A helical surface that mixes charged and greasy side chains poses an awkward chemical problem. A binder has to cover the hydrophobic groups, yet every charge it buries along the way loses water and needs a suitable partner in return. Our example is a bacterial DUF86 domain-containing protein, and the binder is an antibody Fv with a heavy and a light chain. All structures and binding outcomes here are computed, with no experiment behind them.

The target sequence: MSSKPRKWKFRLRHVLEAIDRIEAYTSGLTVDQMAADRQRLDAVVWNLTVIGEAVRHIPDTVVSSYPEVPWSQMRGIRNRIVHEYDRLDTDIIWNVVQNELPPLIPVLQRILLEAAE

The starting design: VH: DVQLQESGPSLVKPSQTLSLTCSVTGDSDDDDLWSWIRKFPGNRLEYMGYVEYDGSANYNPSLKSRISITRDTSKNQYYLDLNSVTTEDTATYYCANTEIRYWGQGTLVTVSA VL: DIVLTQSPATLSVTPGNSVSLSCRASQSVGDLLHWYQQKSHESPRLLIKFASTLLSGIPSRFSGSGSGTDFTLSINSVETEDFGMYFCQQNLRTNPTFGGGTKLEIK

Structure prediction before any mutation:
Amino acid sequence: MSSKPRKWKFRLRHVLEAIDRIEAYTSGLTVDQMAADRQRLDAVVWNLTVIGEAVRHIPDTVVSSYPEVPWSQMRGIRNRIVHEYDRLDTDIIWNVVQNELPPLIPVLQRILLEAAE
Amino acid sequence: DVQLQESGPSLVKPSQTLSLTCSVTGDSDDDDLWSWIRKFPGNRLEYMGYVEYDGSANYNPSLKSRISITRDTSKNQYYLDLNSVTTEDTATYYCANTEIRYWGQGTLVTVSA
Amino acid sequence: DIVLTQSPATLSVTPGNSVSLSCRASQSVGDLLHWYQQKSHESPRLLIKFASTLLSGIPSRFSGSGSGTDFTLSINSVETEDFGMYFCQQNLRTNPTFGGGTKLEIK
Repeated sequence: MSSKPRKWKFRLRHVLEAIDRIEAYTSGLTVDQMAADRQRLDAVVWNLTVIGEAVRHIPDTVVSSYPEVPWSQMRGIRNRIVHEYDRLDTDIIWNVVQNELPPLIPVLQRILLEAAE
Repeated sequence: DVQLQESGPSLVKPSQTLSLTCSVTGDSDDDDLWSWIRKFPGNRLEYMGYVEYDGSANYNPSLKSRISITRDTSKNQYYLDLNSVTTEDTATYYCANTEIRYWGQGTLVTVSA
Repeated sequence: DIVLTQSPATLSVTPGNSVSLSCRASQSVGDLLHWYQQKSHESPRLLIKFASTLLSGIPSRFSGSGSGTDFTLSINSVETEDFGMYFCQQNLRTNPTFGGGTKLEIK
């Protein structure tokens, strides 16, 4: 017995929380160290899918109000990190983690603070 | 406008559980979440955490073994439980929205034998 | 945790003079640095968001500057109503942290 709220702010909080978890899992590592620990890699991948799923539920009105956010790239994270035969591309995962996720934090925090006004 | 009101005991004995309520009234958005923040006697502020709509917790790592934040959606109330308190938990406790824009008036809780 | 170090801890000023309060972060927070004022027996009030954006209703004598790790709150021509505590706060992560505060008091 569950209901999904029609709200969108908690979706952005889920994205931010997932980014924080990924940072905690990968801080101080190399890509090879991340990839060698299968449990860690699986946890990173799970949180990447959490991000993609959360963004899929953001209303079009919010998406159009903040065009500076790469919404389509975020929604497509799952497809971007998986090769044929459902093999993980650890270099793409590493690039997303290191280069694509950190710049999202200030933008998403700004959206949330502005919406609270 | 949104109104935040903290309530609960002002005196708690060491080793007991500190329990506070944040009542949210006015034009709150159901998408809003409310957090707990405390201010120690030396003016140090500490963010304590919040609980998401789905029940998942986001706690300050320094408190995660002792803190529980829960909510009653029908009453729009948020509850702080801090277990095993010591005199170092003496502080003014505030509720605030998760973005830290709006604050309650605060309630002083003294932990003393 | 991202540590915010505020200086000075106490700043004594004669009304009419100008002051600057410093906040330094242990790592870059971009512009995700916010300033609060707390007067005696009151709750904190947000003054400046995103390092330099003044909230509506805050007097124009307040201003903020900086980015990354070094931030400044300036008050031009301090008024008696400005005395109290000033805190910086960052929210780069989901566990926000606050600086230790600067007490602004009358000289």

Residues are numbered sequentially along each chain, without an antibody numbering scheme. The heavy chain faces the target's basic stretch around Lys7, Lys9 and Arg13, along with Phe10, His14 and Glu17. The light chain meets target Asp20 and Glu23 and the helix that carries Ile105 to Leu113. Each design is made from the best design so far and compared with it.

We begin in CDR-H1 with heavy p.Asp31Thr and p.Asp32Leu, a pair flagged for a predicted loss of affinity. Heavy Asp31 hydrogen-bonds to the backbone of target Trp8, Lys9 and Phe10, where a loop turns into a helix, and heavy Asp32 forms a salt bridge with Lys9. The threonine reaches only target Arg6, the leucine finds no lasting partner, and heavy Asp29 also loses Lys9. Removing acids from this basic patch is probably costly, though the design cannot apportion the cost between the swaps.

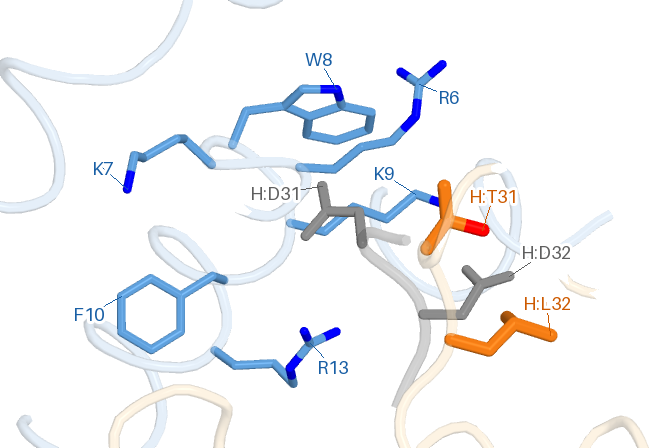
Heavy p.Asp31Thr and p.Asp32Leu near target Arg6 to Phe10 and Arg13, with old side chains gray, new ones orange and target residues blue. Here and below, any dashes link polar atoms that lie close in one sampled model; the text counts only contacts that most of the models share.

Next door, the heavy p.Leu33Phe variant is predicted to be impaired in binding. The leucine rests against target Arg13, and the ring keeps that contact while adding Phe10. The contacts do not explain the loss, but they warn us that touching more of the target need not help.

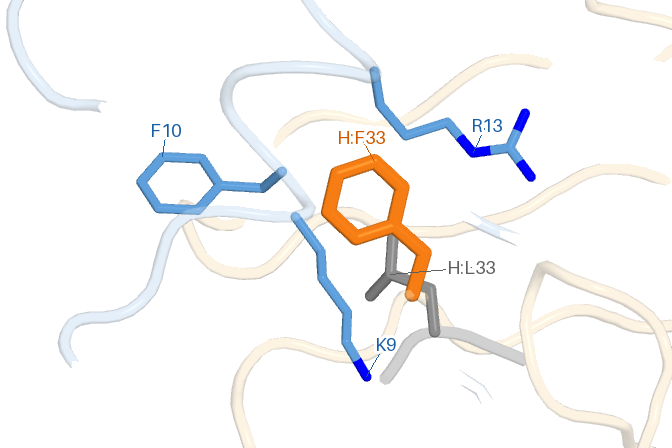
Heavy p.Leu33Phe beside target Lys9, Phe10 and Arg13.

Applied to CDR-L3, light p.Leu92Ile is predicted to be neutral for binding. The leucine lies against target Ile105, whereas its isomer only grazes Ile105 and Asp20. The looser fit has no evident cost, and we keep the leucine.

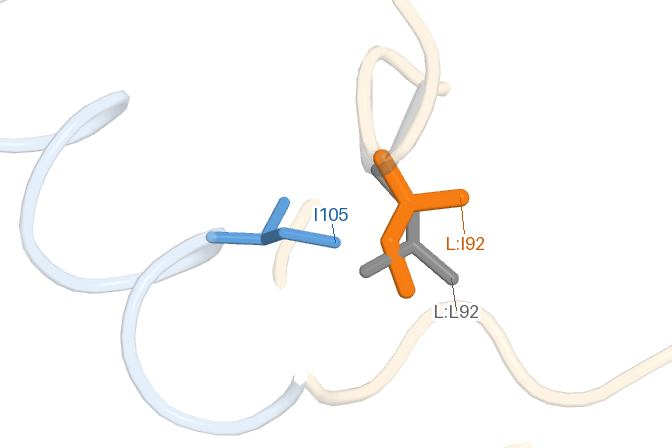
Light p.Leu92Ile beside target Ile105.

Combining heavy p.Glu52Tyr with light p.Leu32Gly brings a large predicted loss of affinity. Heavy Glu52, in CDR-H2, forms a salt bridge with target Arg13, and light Leu32, in CDR-L1, covers target Pro106 and Gln109. The variant cannot be placed reliably on the target, so there are no new contacts to read. Replacing the acid with a ring, stripping away the leucine side chain, or both could be responsible.

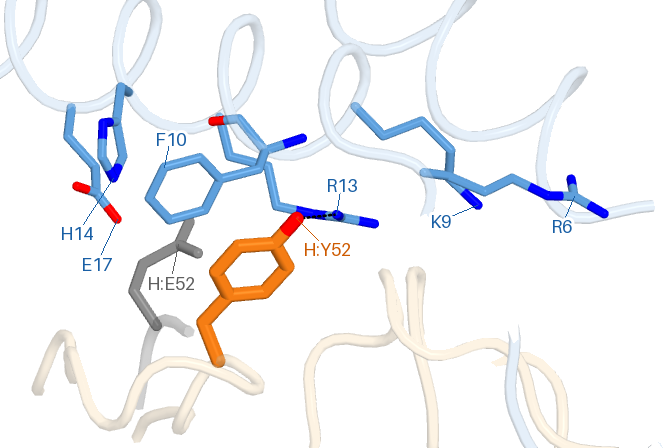
Heavy p.Glu52Tyr with target residues including Phe10, Arg13, His14 and Glu17.

With light p.Asp31Trp, modelled binding is severely impaired. This CDR-L1 aspartate pairs with target Arg110, and with tryptophan in its place no dependable bound arrangement emerges. Since the swap stands alone, we can infer that the position matters, although lost charge and added bulk remain entangled.

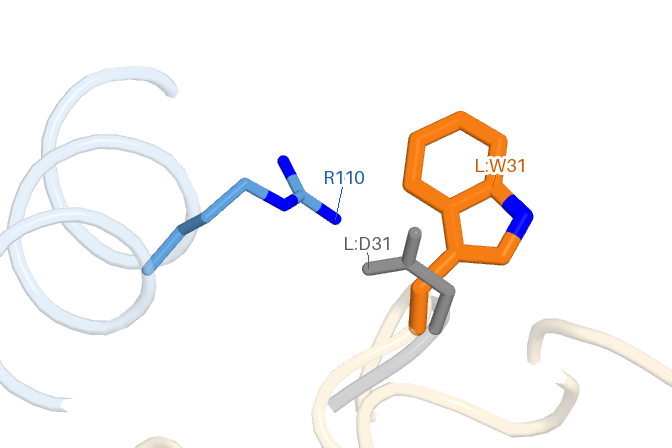
Light p.Asp31Trp near target Arg110, with the variant laid onto the earlier design's pose.

In CDR-H2, heavy p.Asp54Ser is expected to be neutral for binding. Both side chains merely brush target His14. Nearby, heavy Glu52 gives up its salt bridge to target Arg13 while heavy Tyr53 gains a hydrogen bond to target Lys7, changes that may offset each other. The aspartate stays.

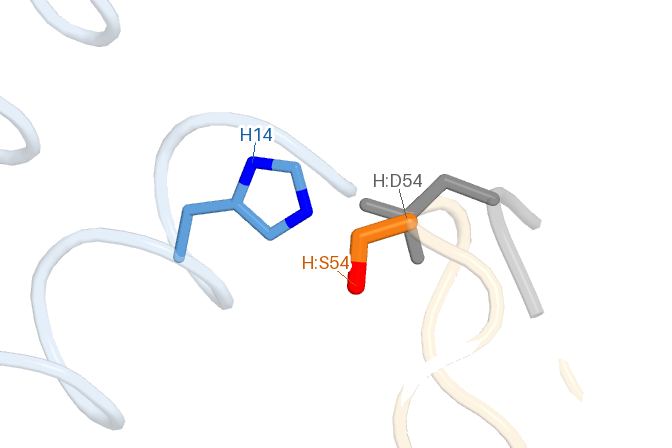
Heavy p.Asp54Ser beside target His14.

The neighbouring swap, heavy p.Tyr53Leu, is flagged for a predicted gain in affinity. The tyrosine has no persistent contact with the target, but the leucine settles against target Phe10. Heavy Glu52 and Asp54 now reach that ring too, and Asp54 hydrogen-bonds to target His14. A smaller aliphatic side chain apparently lets the loop close around an exposed hydrophobic group. This becomes the best design so far.

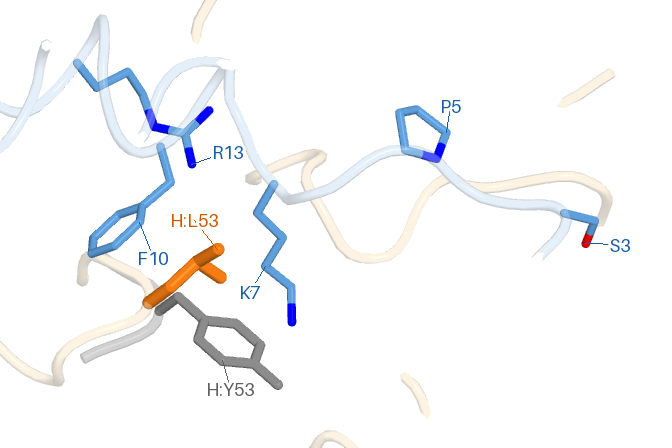
Heavy p.Tyr53Leu with target residues including Lys7, Phe10 and Arg13.

On that background, predicted binding of the heavy p.Leu33Met variant is essentially unchanged. Methionine lies along target Arg13 as leucine does, and a new salt bridge from heavy Glu99 to Arg13 brings no clear benefit. Set beside the phenylalanine result, this suggests that the position accommodates a flexible chain better than a rigid ring. Leucine is retained.

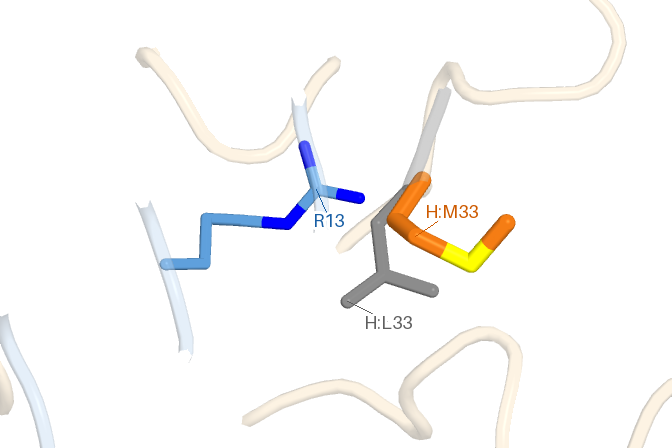
Heavy p.Leu33Met beside target Arg13.

Applied alone, heavy p.Asp32Trp is predicted to be detrimental to binding. The salt bridge to target Lys9 gives way to glancing contacts with Lys9 and Ala116, and heavy Glu52 and Asp54 slip off target Phe10. As with the earlier leucine here, a hydrophobic side chain seems a poor substitute for the lysine's charged partner.

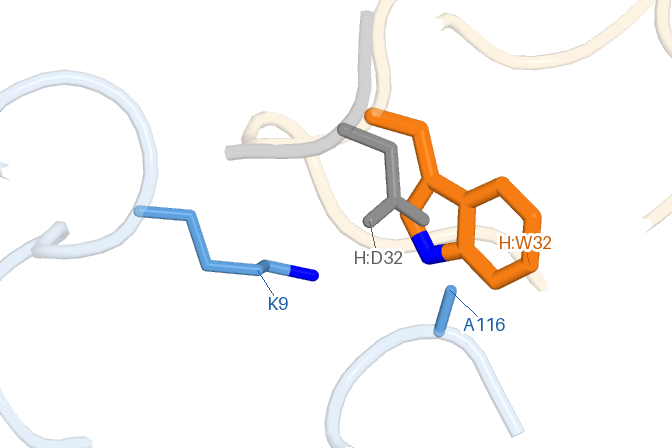
Heavy p.Asp32Trp with target Lys9 and Ala116.

For heavy p.Glu52Gln, the prediction is a gain in affinity. The glutamate pairs with target Arg13 but also sits close to the like charge of target Glu17. Glutamine, nearly the same shape, still contacts Phe10 and Arg13 and hydrogen-bonds to the arginine. Salt bridges also appear from heavy Glu99 to Arg13 and from heavy Asp29 to target Lys7. The likely lesson is that a salt bridge can be worth surrendering when it comes with repulsion. We carry the glutamine forward alongside heavy Leu53.

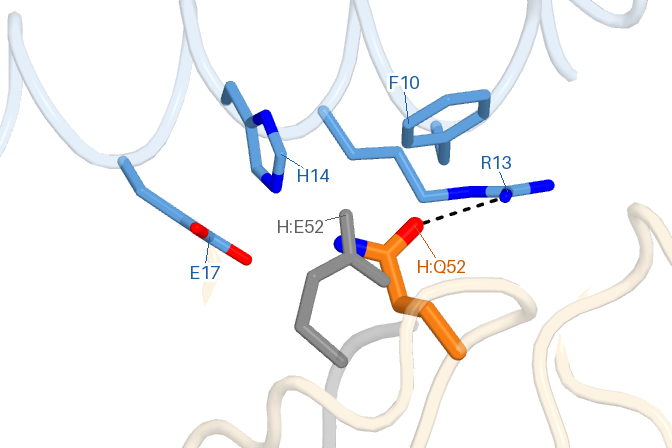
Heavy p.Glu52Gln among target Phe10, Arg13, His14 and Glu17.

Back in CDR-L3, light p.Arg93Lys leaves modelled binding about where it was. The arginine forms a salt bridge with target Asp20, while the lysine stays against Asp20 and pairs with Glu23 instead. Either cation appears to suit this acidic patch, and the arginine remains.

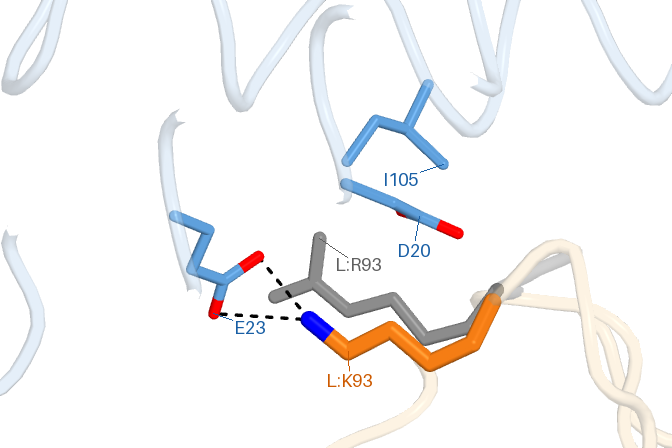
Light p.Arg93Lys with target Asp20, Glu23 and Ile105.

Heavy p.Leu53Ile is predicted to be neutral for binding. In the best design so far, the leucine touches target Lys7 as well as Phe10, and isoleucine does the same. Aliphatic character and size seem to count for more than the position of the branch. We stay with leucine.

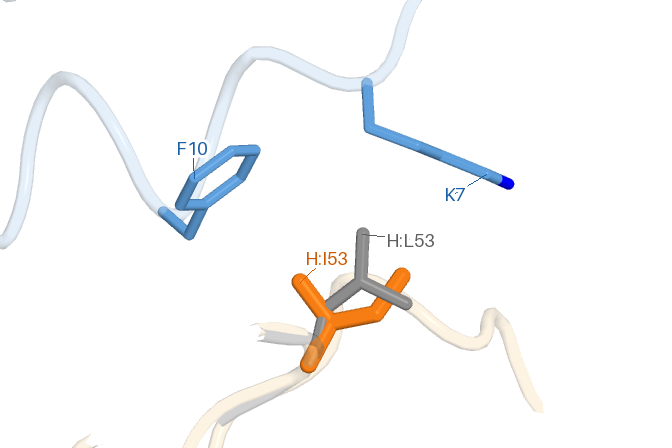
Heavy p.Leu53Ile against target Lys7 and Phe10.

The charge reversal heavy p.Asp31Lys is flagged for a loss of predicted affinity. Lysine cannot accept the aspartate's hydrogen bonds from the target backbone, and it makes no stable contact. Heavy Asp29 also loses its salt bridges to target Lys7 and Lys9, and heavy Gln52 its hydrogen bond to Arg13. This isolated swap suggests that heavy Asp31 anchors its surroundings, plausibly by capping the exposed backbone NH groups at the start of the target helix.

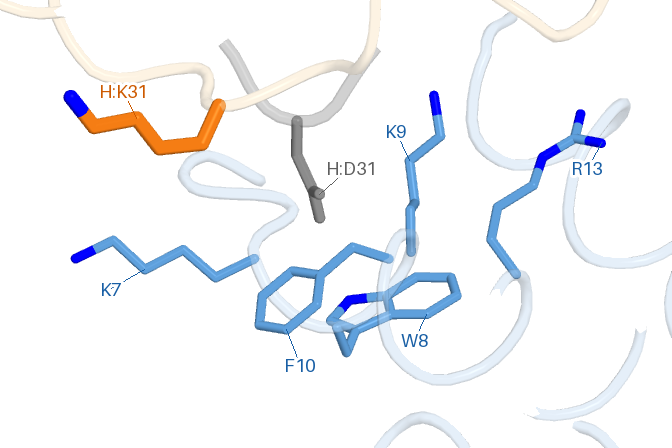
Heavy p.Asp31Lys near target Lys7 to Phe10 and Arg13.

With heavy p.Gln52Phe and p.Glu99Ile together, predicted binding is greatly impaired. The phenylalanine still touches target Arg13 but loses the glutamine's hydrogen bond and its contact with Phe10. In CDR-H3, the glutamate pairs with Arg13 and lies against target Leu112, Leu113 and Ala116, whereas the isoleucine retains only Leu113. The binder shifts, and heavy Asp29 leaves its lysine partners. Heavy Asp54 and Ser56 take up Arg13, apparently without making good the loss. Neither swap can be blamed individually.

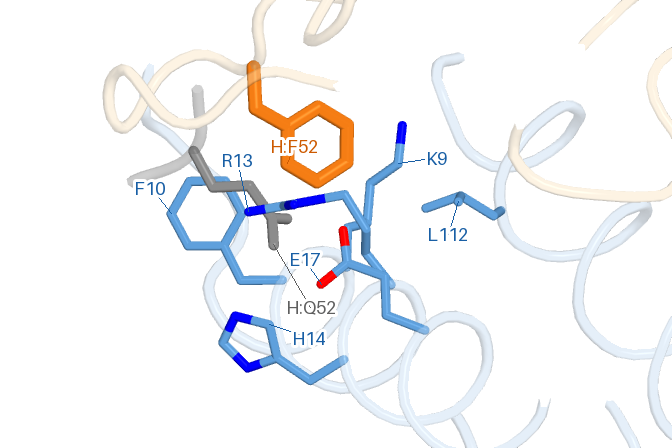
Heavy p.Gln52Phe with target residues including Phe10, Arg13, His14 and Glu17.

Applied to CDR-H2, heavy p.Ser56Arg is predicted to be detrimental to binding. The serine scarcely reaches target His14, while the arginine lies against it and forms a hydrogen bond. These contacts do not account for the outcome. One possibility is that confining and dehydrating a long, charged side chain costs more than the bond repays.

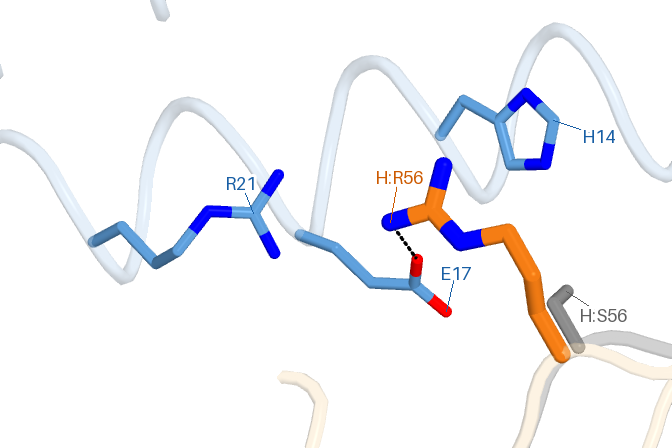
Heavy p.Ser56Arg with target His14, Glu17 and Arg21.

In CDR-L3, light p.Asn91Ser and p.Leu92Tyr together bring a predicted gain in affinity. The serine keeps the backbone hydrogen bond to target Gln109 but drops the asparagine's side-chain bond, and the tyrosine takes the leucine's place against target Ile105. A broader ring may cover that hydrophobic spot better, but the contacts give no clear explanation and neither swap is tested alone. Both enter the best design so far.

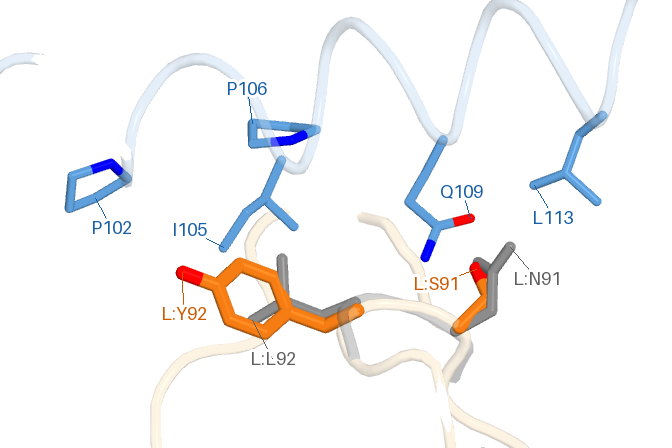
Light p.Asn91Ser and p.Leu92Tyr with target residues including Ile105, Pro106 and Gln109.

The variant carrying heavy p.Asp31Glu and p.Asn58Asp is impaired in predicted binding. Despite keeping the charge, the glutamate holds none of the aspartate's contacts, including the backbone hydrogen bonds and a salt bridge to target Arg13. Heavy Asp29 loses its lysine partners, and heavy Leu53 leaves target Phe10. In CDR-H2, the new Asp58 touches target Glu17 as the asparagine does, but now sets acid against acid. Either excess length or repulsion could explain the result, and the pair is not kept.

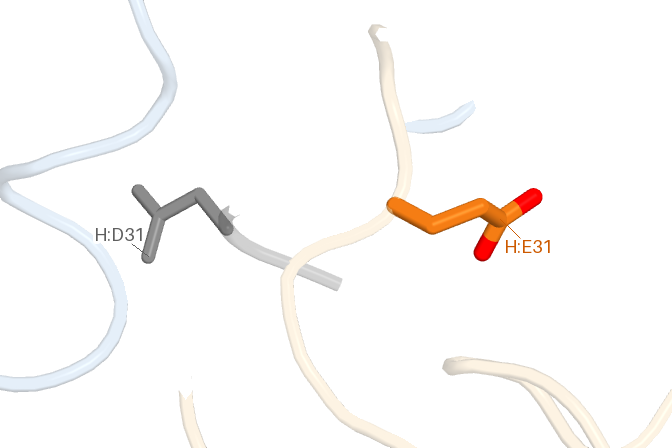
Heavy p.Asp31Glu, with the old binder laid onto the new pose and no target residue close enough to draw.

The best design overall carries heavy p.Glu52Gln and p.Tyr53Leu with light p.Asn91Ser and p.Leu92Tyr. It is predicted to bind far better than the starting design, and its interface is modelled with confidence.

Its sequence: VH: DVQLQESGPSLVKPSQTLSLTCSVTGDSDDDDLWSWIRKFPGNRLEYMGYVQLDGSANYNPSLKSRISITRDTSKNQYYLDLNSVTTEDTATYYCANTEIRYWGQGTLVTVSA VL: DIVLTQSPATLSVTPGNSVSLSCRASQSVGDLLHWYQQKSHESPRLLIKFASTLLSGIPSRFSGSGSGTDFTLSINSVETEDFGMYFCQQSYRTNPTFGGGTKLEIK

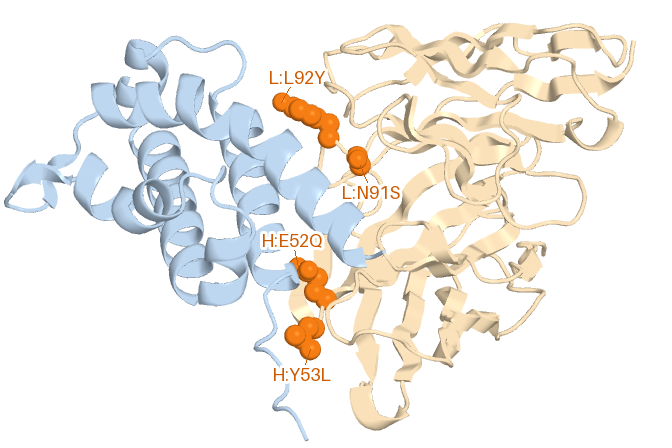
The whole final complex, with the target pale blue, the binder pale orange and side chains that differ from the start as orange spheres.

What, then, does this target want? The predictions favor acids facing its basic residues: aspartate at heavy 31 for the start of the helix, at heavy 32 for Lys9 and at light 31 for Arg110. Heavy Asp29 and Glu99 add further salt bridges, although neither is tested alone. Between target Arg13 and Glu17, the favored residue at heavy 52 is a neutral glutamine. Target Phe10 suits leucine or isoleucine at heavy 53, and the flank of Arg13 suits leucine or methionine at heavy 33. On the light chain, the predictions favor Ser91 and Tyr92 as a pair over target Gln109 and Ile105, and accept either arginine or lysine at 93 beside Asp20 and Glu23.

They argue against replacing the anchoring aspartates with bulky or positive side chains, against phenylalanine at heavy 33 and arginine at heavy 56, and against placing acids close to target Glu17. Aromatic rings at heavy 52 and glycine at light 32 also deserve caution, though these appear only in combination with other swaps.